The target is the bacterial hydrogenase 3 maturation endopeptidase HyCI.

Target sequence: MTVNQLQILKDKLASCLNGKVVYMGIGNILRGDDGIGPELVARLSAKGLRTVDAGTAPENYIRPVARFEPDTVVLVDAVHLEREPGAVELLDRSEIMENTGFTTHTLSPVLVMERLEDETGAVVLMLAIQPRTLEFGAPLSPEVVRLLDILPDLLTLE

Starting binder sequence: MSSDELIEKVVRYVSKGHEEDAREGVEFIVEKRGTRAVLERLEERLREGLGEARDPFVRRIFRALIEFVKENQ

The two are predicted to dock like this:
């Protein structure tokens, strides 16, 4: 991820993350980079942010998120963006629909986003991270480990 | 990922009540990483987790996984 790409992300975070923000981490920590969602929200929780670790079943965690009465909900998930490993995008529901190549490891993220919108009235966004590997038993890739060092500070500076 | 790291992640899943993900992890360890030493450490760590757990549902998961590991030693 370049300095320019990081600045674009930082600007988008500043403009889009408003009010009370809740982060939902999605993914399987046993499957390589699919662990980025849960691992990031663990780091955010340690910094005092509002988080829900949904594991592989985000549809079961709609109400825990709604109980926070958020203004913004951010899903954190590994998504095939057809980019380099470690690429990060902040996407709304329509942008997810436009990125048709992301679907093979995540069922119906759009449906979960719709359910959250309906239950909370919040703006719902996805912090989508391009994985290198989803192999069972694999560690997080170096690109993803680097993001775990960077993103918590970006998300807490507001 | 090291065997110790996998074991800790499995225990984390049990503690959160994520039974299916935890079971998948135990099965992987037994099948792909299941030396006698690794299975002994897995069982030991699961028993420690059981001793710390308060939620009856989480405790039941720990007990079931301990029995599975014992059957494969």
């Amino acid at each position: 991820m370049t300095v320019n790409q990081l600045q674009i992300l930082k600007d988008k975070l500043a403009s889009c993350l408003n009010g009370k923000v809740v982060y939902m981490g999605i993914g399987n920590i046993l499957r390589g980079d699919d662990g980025i969602g849960p691992e990031l929200v663990a780091r955010l929780s340690a910094k005092g942010l509002r988080t829900v670790d949904a594991g592989t079943a985000p549809e079961n965690y709609i109400r825990p998120v709604a109980r926070f009465e958020p203004d913004t909900v951010v899903l954190v998930d590994a998504v095939h963006l057809e980019r380099e490993p470690g690429a990060v995008e902040l996407l709304d529901r329509s942008e997810i629909m436009e990125n048709t190549g992301f679907t093979t490891h995540t069922l119906s993220p759009v449906l979960v986003m719709e359910r959250l919108e309906d239950e909370t009235g919040a703006v719902v966004l996805m912090l989508a991270i391009q994985p290198r590997t989803l192999e069972f038993g694999a560690p997080l890739s170096p690109e993803v480990v680097r993001l775990l060092d960077i993103l918590p500070d970006l998300l807490t500076l507001e | 990922m090291s065997s110790d790291e996998l074991i800790e992640k499995v225990v984390r899943y049990v503690s959160k009540g994520h039974e299916e993900d935890a079971r998948e992890g135990v099965e992987f360890i037994v099948e792909k990483r299941g030396t006698r030493a690794v299975l002994e450490r897995l069982e030991e760590r699961l028993r420690e987790g059981l001793g710390e757990a308060r939620d009856p549902f989480v405790r039941r998961i720990f007990r079931a996984l301990i029995e599975f590991v014992k059957e494969n030693q």

All structures and binding outcomes described here are computed predictions, and none has been measured in an experiment.

## Candidate 1: positions 12 and 24

Two charged binder residues change, Arg12 to Gln and Glu24 to Leu. In the first helix, Arg12 lies against target Ile29 and forms salt bridges with target Glu39 and Asp53. In the second, Glu24 pairs with target Arg31 and rests on target Phe136.

The modelled interface deteriorates. Leu24 still meets the Phe136 ring, but Gln12 only grazes Ile29, and the salt bridges at both positions disappear. Lost charge pairing is the likely cause, so the starting binder remains the best design so far.

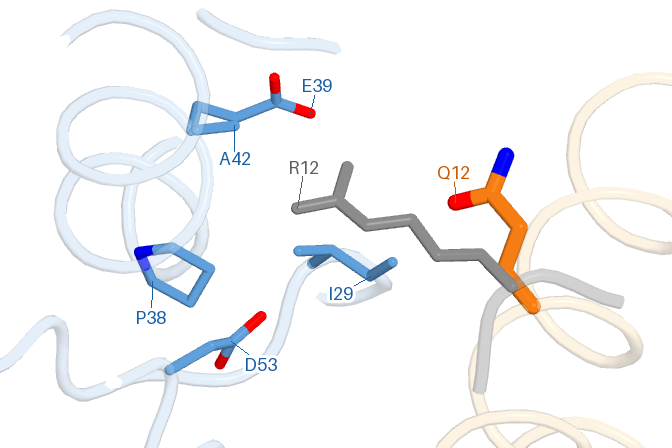
Arg12 to Gln near target Ile29, Glu39 and Asp53, with the old side chain gray, the new one orange and target residues blue. These views use one predicted model apiece and draw its polar contacts as dashes; the text goes by what most predictions agree on, which may be fewer bonds.

## Candidate 2: positions 13 and 28

The substitutions are Tyr13 to Trp and Phe28 to Ile. Tyr13 lies along the target's Asn28–Leu30 loop, hydrogen bonding to Asn28 and the Ile29 backbone. Phe28 covers target Phe136 and Gly137.

Predicted binding is essentially unchanged, and neither substitution is kept. Trp13 loses the hydrogen bonds but contacts target Ile29, Pro38 and Gly55, while Ile28 retains Phe136. New packing by binder Leu6 and Val10 may offset the losses.

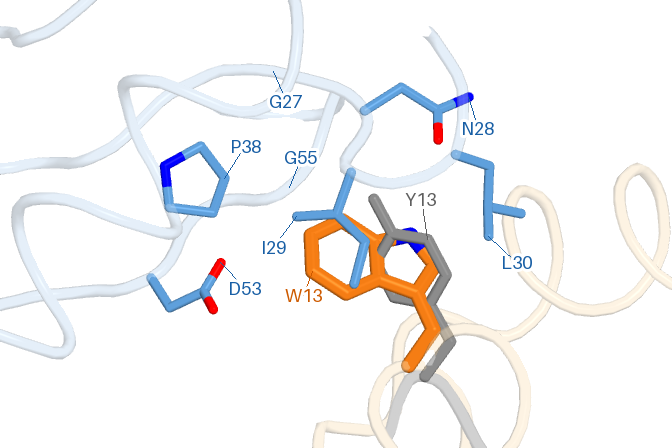
Tyr13 to Trp among target Asn28, Ile29, Leu30, Pro38 and Gly55.

## Candidate 3: positions 21 and 33

In the binder's second helix, Asp21 changes to Gln and Arg33 to Gln. Asp21 sits against target Thr56 and hydrogen bonds to it, whereas Arg33 only brushes target Gly137.

The modelled interaction holds about steady, and the candidate is set aside. Gln21 preserves the hydrogen bond, and Gln33 has no lasting target contact. A neutral polar group apparently can serve Thr56 too.

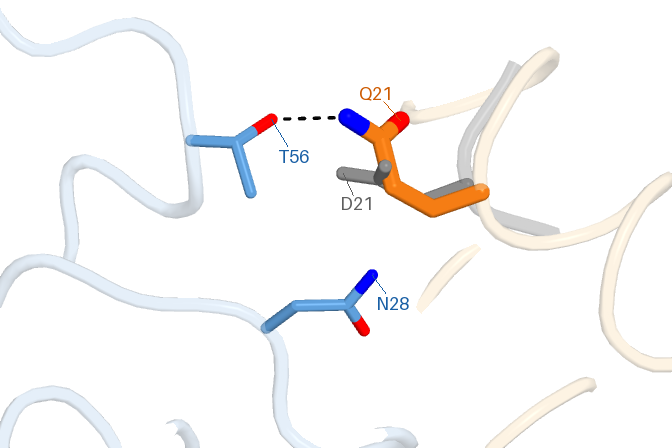
Asp21 to Gln beside target Asn28 and Thr56.

## Candidate 4: positions 10 and 24

This candidate combines Val10 to Tyr with Glu24 to Arg. Val10 lightly touches target Leu30, and Glu24 is the partner of target Arg31.

The pair is expected to reduce affinity sharply, and no reliable binding arrangement emerges. Arg24 would bring a positive charge toward Arg31, and tyrosine may be too bulky at position 10. Either could be responsible.

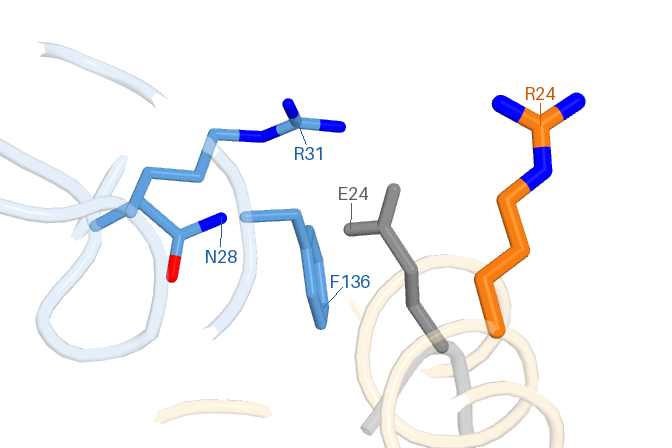
Glu24 to Arg, overlaid on the earlier complex near target Arg31 and Phe136.

## Candidate 5: positions 12 and 28

Arg12 to Phe accompanies Phe28 to Ile. The arginine links target Glu39 and Asp53, and the original phenylalanine contacts target Phe136 and Gly137.

The modelled interaction gets weaker. Phe12 keeps the contact with target Ile29 but cannot form salt bridges. Since Ile28 was tolerated in candidate 2, suspicion falls on position 12, where hydrophobic contact alone seems insufficient.

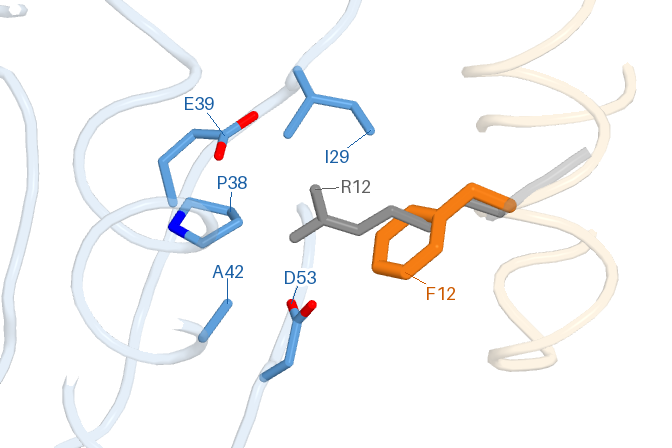
Arg12 to Phe near target Ile29, Glu39 and Asp53.

## Candidate 6: positions 9 and 24

Here Lys9 changes to Arg and Glu24 to Phe. Lys9 lies across target Ile29 and Leu30 and pairs with target Glu39, while Glu24 contacts target Arg31 and Phe136.

The modelled interface deteriorates severely, leaving the binder without a dependable position. Arg9 conserves its charge and Phe24 does not, so losing the Arg31 pairing is a plausible cause, although the larger arginine head may also fit poorly.

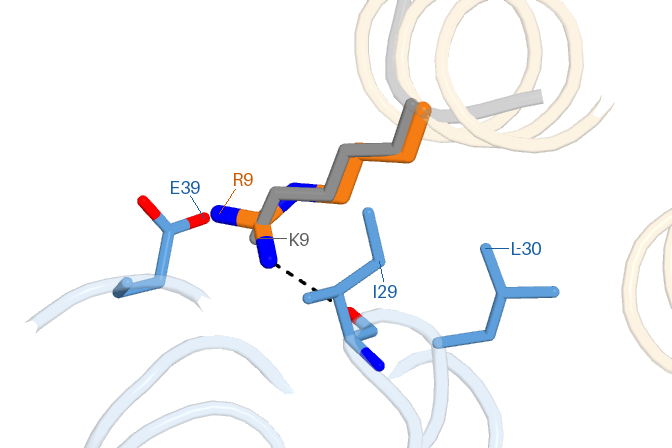
Lys9 to Arg beside target Ile29, Leu30 and Glu39.

## Candidate 7: positions 24 and 25

Adjacent binder residues change, Glu24 to Lys and Gly25 to Ala. Glu24 forms the salt bridge with target Arg31, and Gly25 skims target Leu30 and Phe136.

This combination is predicted to weaken binding. Lys24 makes no persistent target contact, and Ala25 just reaches Leu30. Repulsion from Arg31 would explain why the lysine contributes nothing.

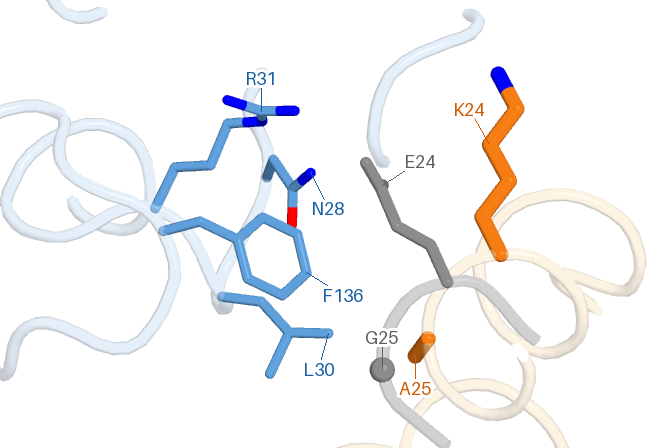
Glu24 to Lys and Gly25 to Ala near target Leu30, Arg31 and Phe136.

## Candidate 8: positions 21 and 25

Asp21 to Ala is paired with Gly25 to Ser. Asp21 hydrogen bonds to target Thr56, and Gly25 lies close to target Leu30 and Phe136.

Expected affinity falls steeply, and the complex cannot be modelled with confidence. Alanine has no side-chain group to bond with Thr56, while serine may crowd a hydrophobic spot. The two effects cannot be separated.

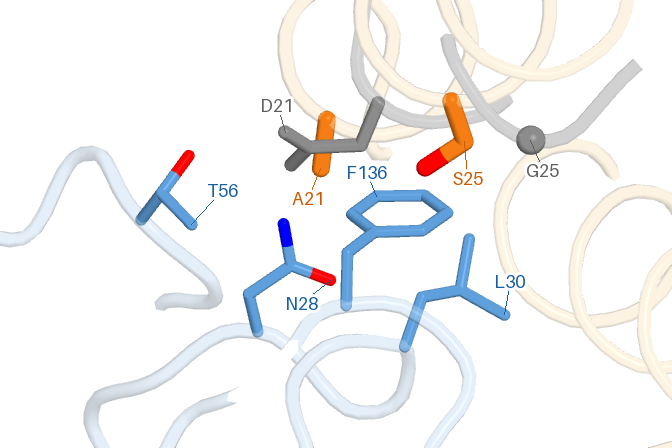
Asp21 to Ala and Gly25 to Ser near target Leu30, Thr56 and Phe136.

## Candidate 9: positions 1, 12 and 24

The substitutions are Met1 to Ile, Arg12 to Lys and Glu24 to Leu. Met1 rests on target Gly137 and Ala138, with a backbone-to-backbone hydrogen bond to Gly137. Arg12 and Glu24 pair with the target's acids and Arg31, respectively.

The modelled interaction gets much weaker, with no trustworthy placement of the binder. Leu24 again removes a charge pair. Lysine may not reproduce the reach of arginine, and the branched isoleucine may suit the terminus poorly.

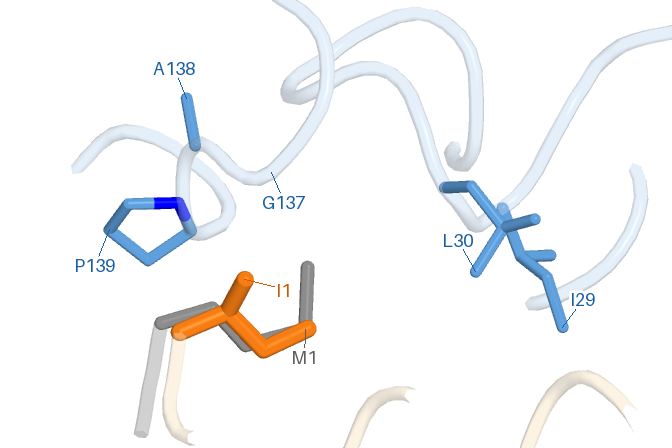
Met1 to Ile near target Gly137, Ala138 and Pro139.

## Candidate 10: positions 6, 12 and 24

Leu6 changes to Ile, Arg12 to Glu and Glu24 to Thr. Leu6 grazes target Leu30 and Gly137, while the other two form salt bridges to target Glu39, Asp53 and Arg31.

These substitutions are expected to reduce affinity. Ile6 keeps the same light contacts and Thr24 still meets target Phe136, but the salt bridges at 12 and 24 vanish. Glu12 also brings negative charge toward an acidic patch, which probably adds to the cost.

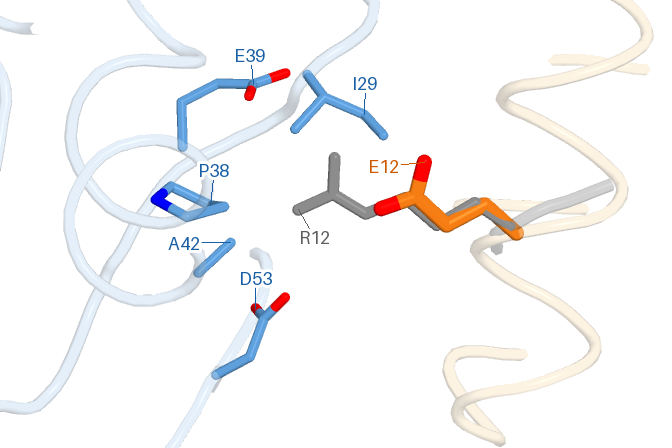
Arg12 to Glu near target Ile29, Glu39 and Asp53.

## Candidate 11: positions 6 and 21

Two binder side chains shrink, Leu6 to Ala and Asp21 to Ser. Leu6 lies at the edge of target Leu30 and Gly137, and Asp21 both touches and hydrogen bonds to target Thr56.

The modelled interface deteriorates. Ser21 keeps the hydrogen bond without the packing, and Ala6 only brushes Leu30. Binder Tyr13 also loses its bond to target Asn28, so the smaller residues may let the binder shift.

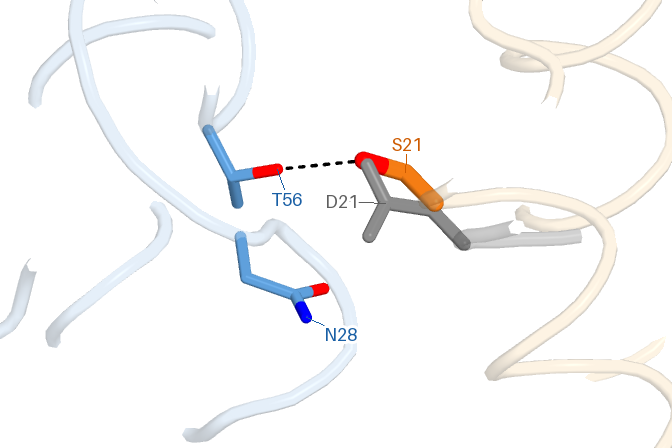
Asp21 to Ser beside target Asn28 and Thr56.

## Candidate 12: positions 16 and 42

This candidate carries Lys16 to Asn and Leu42 to Phe. Lys16, in the first helix, lies against target Asp53 and forms a salt bridge with it. Leu42, in the third helix, has no regular target contact.

The pair is predicted to strengthen binding, and this becomes the best design so far. Asn16 only grazes target Asp53 and Tyr61, Phe42 stays off the interface, and binder Glu24 gains a hydrogen bond to target Asn28. These contacts do not fully explain the gain, but the Lys16 salt bridge appears dispensable.

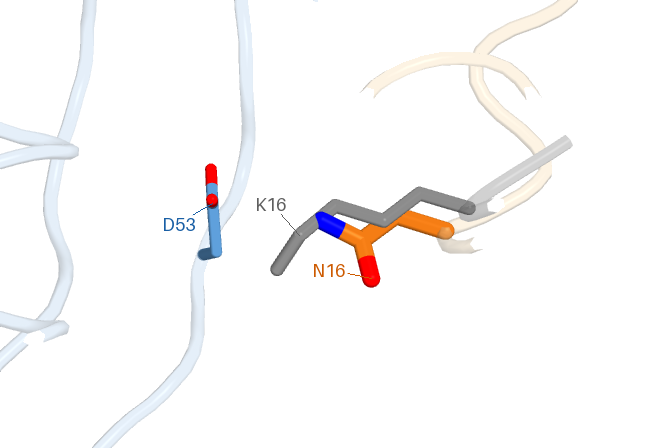
Lys16 to Asn beside target Asp53.

## Candidate 13: positions 1, 13 and 40

Met1 to Leu, Tyr13 to Gln and Glu40 to Gln are added next. Met1 now contacts target Leu30, Gly137 and Ala138. Tyr13 bonds to target Asn28 and the Ile29 backbone, and Glu40 lies off the interface.

The modelled interface improves greatly, and all three substitutions pass into the best design so far. Leu1 keeps the backbone bond to Gly137 and exchanges Leu30 for target Pro139. Gln13 gives up the Ile29 backbone bond but still bonds to Asn28 and lies on Ile29 and Leu30. Gln40 makes no steady contact.

Nearby, binder Asn16 gains a hydrogen bond to target Asp53 and binder His18 settles on target Gly55, while Arg12 releases Asp53. The slimmer glutamine may permit a closer fit, though no one substitution can be credited.

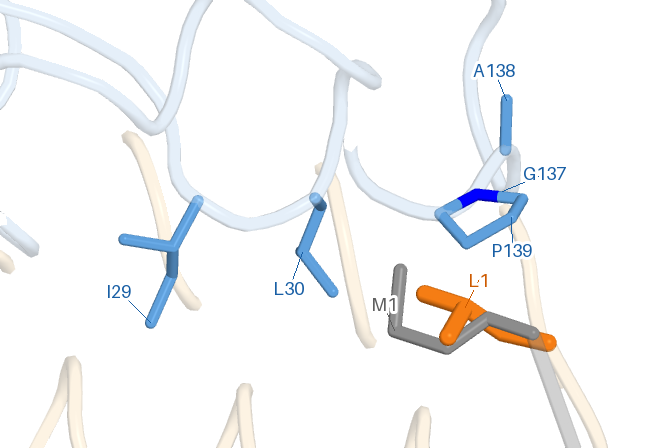
Met1 to Leu near target Leu30, Gly137, Ala138 and Pro139.

## Candidate 14: positions 12 and 17

The substitutions are Arg12 to Phe and Gly17 to Phe. Arg12 now contacts target Ile29 and Glu39, and Gly17, in a binder loop, skims target Tyr61.

The modelled interaction gets weaker. Phe12 retains only Ile29, Phe17 adds no firm contact, and binder Asn16 and Glu24 lose their hydrogen bonds to the target. As in candidate 5, the missing Glu39 salt bridge is a likely factor, and replacing glycine may also strain the loop.

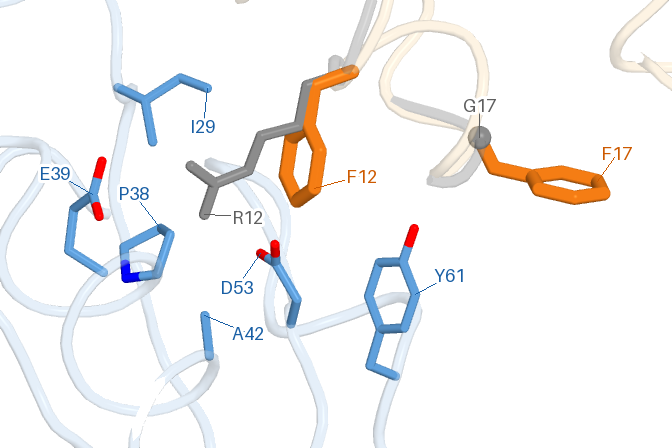
Arg12 to Phe and Gly17 to Phe near target Ile29, Glu39 and Tyr61.

## Candidate 15: positions 1 and 28

Leu1 changes to Tyr and Phe28 to Leu. Leu1 lies along target Gly137 to Pro139, and Phe28 rests on target Phe136.

Expected affinity stays about level, so the best design so far stands. Both new residues reproduce the old contacts. Binder Leu6 and Lys32 now meet Phe136 as Glu24 leaves it, suggesting that several side chains can cover this ring.

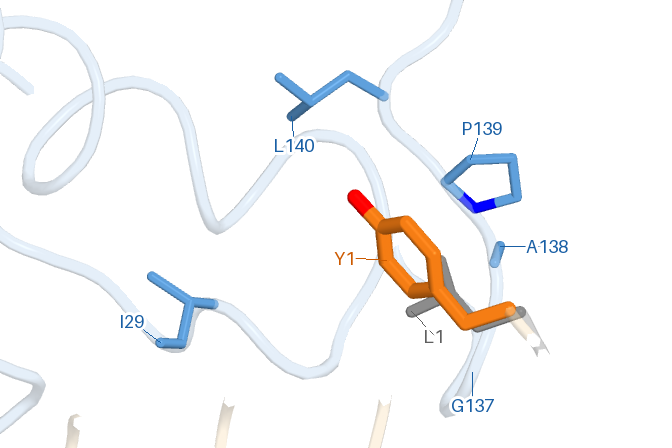
Leu1 to Tyr beside target Gly137, Ala138 and Pro139.

## Candidate 16: positions 9 and 28

Lys9 to Ile comes with Phe28 to Tyr. Lys9 crosses target Ile29 and Leu30 to reach Glu39, and Phe28 contacts target Phe136.

The combination is predicted to weaken binding. Both positions keep their hydrophobic contacts, but the Lys9 salt bridge goes, as does the hydrogen bond from binder Glu24 to target Asn28. Lysine probably suits this site because it offers both a nonpolar stem and a charged tip.

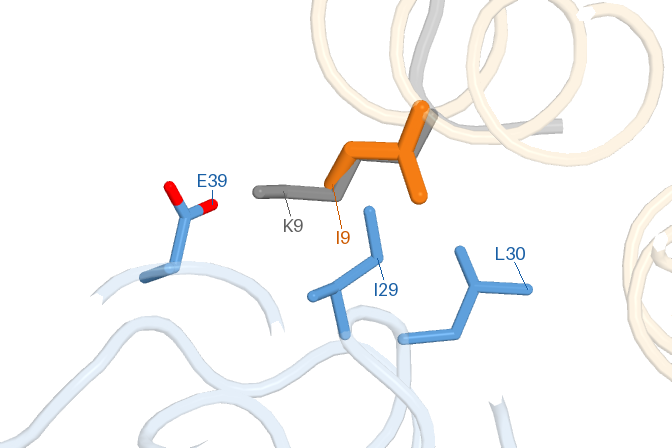
Lys9 to Ile beside target Ile29, Leu30 and Glu39.

## Candidate 17: positions 6, 16 and 18

Here Leu6 changes to Ser, Asn16 to Phe and His18 to Leu. Leu6 brushes target Leu30 and Gly137, and Asn16 bonds to target Asp53. His18 lies along target Asp53 to Gly55 and hydrogen bonds to the Asp53 backbone and Tyr61.

The modelled interface deteriorates drastically, and no credible complex results. Neither Phe16 nor Leu18 can make the side-chain hydrogen bonds this polar patch seems to need, though Ser6 may contribute too.

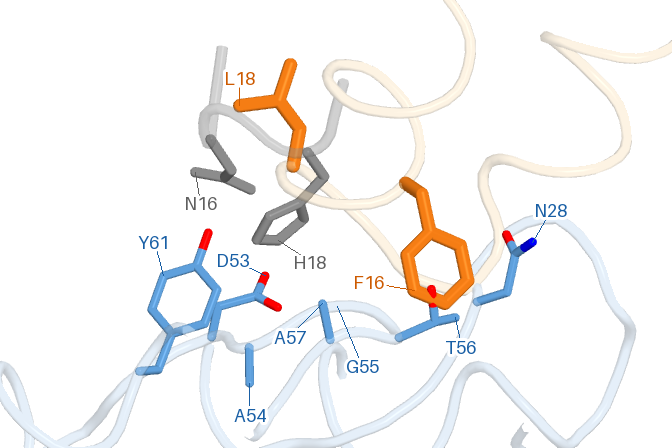
His18 to Leu and Asn16 to Phe, overlaid on the earlier complex near target Asp53, Gly55 and Tyr61.

## Candidate 18: positions 9 and 10

Lys9 changes to Phe and Val10 to Asn. Lys9 contacts target Ile29, Leu30 and Glu39, and Val10 lightly touches Leu30.

A large reduction in affinity is expected, and the binder's position becomes uncertain. Phe9 cannot pair with Glu39, and Asn10 would put a polar group beside hydrophobic Leu30. Both plausibly contribute.

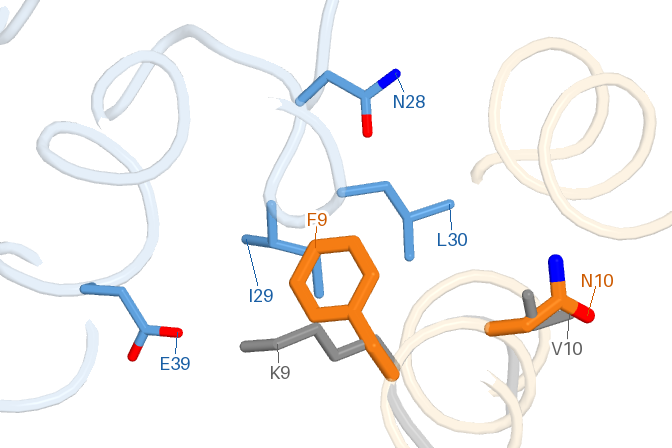
Lys9 to Phe and Val10 to Asn, overlaid on the earlier complex near target Ile29, Leu30 and Glu39.

## What the predictions favor

Candidate 13 is the best design overall, with a confidently modelled interface and much stronger predicted binding than the start. It carries Met1 to Leu, Tyr13 to Gln, Lys16 to Asn, Glu40 to Gln and Leu42 to Phe.

Final binder sequence: LSSDELIEKVVRQVSNGHEEDAREGVEFIVEKRGTRAVLQRFEERLREGLGEARDPFVRRIFRALIEFVKENQ

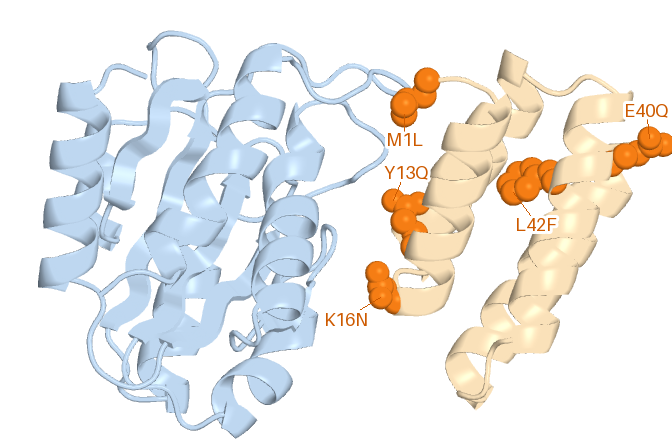
The final complex, with the target pale blue, the binder pale orange and side chains that differ from the start as orange spheres.

The predictions favor a binder that covers target Ile29 and Leu30 while matching the charges on either side. Binder Lys9 and Arg12 supply long, positive side chains for target Glu39, and binder Glu24 supplies an acid for target Arg31. Every candidate that replaces one of these fares worse, although each also carries other substitutions.

Polar side chains are favored at binder positions 13, 16, 18 and 21: glutamine for target Asn28, asparagine for Asp53, histidine for the Asp53 backbone and Tyr61, and aspartate or glutamine for Thr56. There is more freedom along target Phe136 to Pro139, where leucine or tyrosine serves at binder position 1, and phenylalanine, leucine or isoleucine at 28.

The changes to avoid are removing or reversing the charges at binder positions 9, 12 and 24, and making 16, 18 or 21 nonpolar. More tentatively, the predictions favor leaving Leu6, Val10, Gly17 and Gly25 as they are, despite their light contact with the target.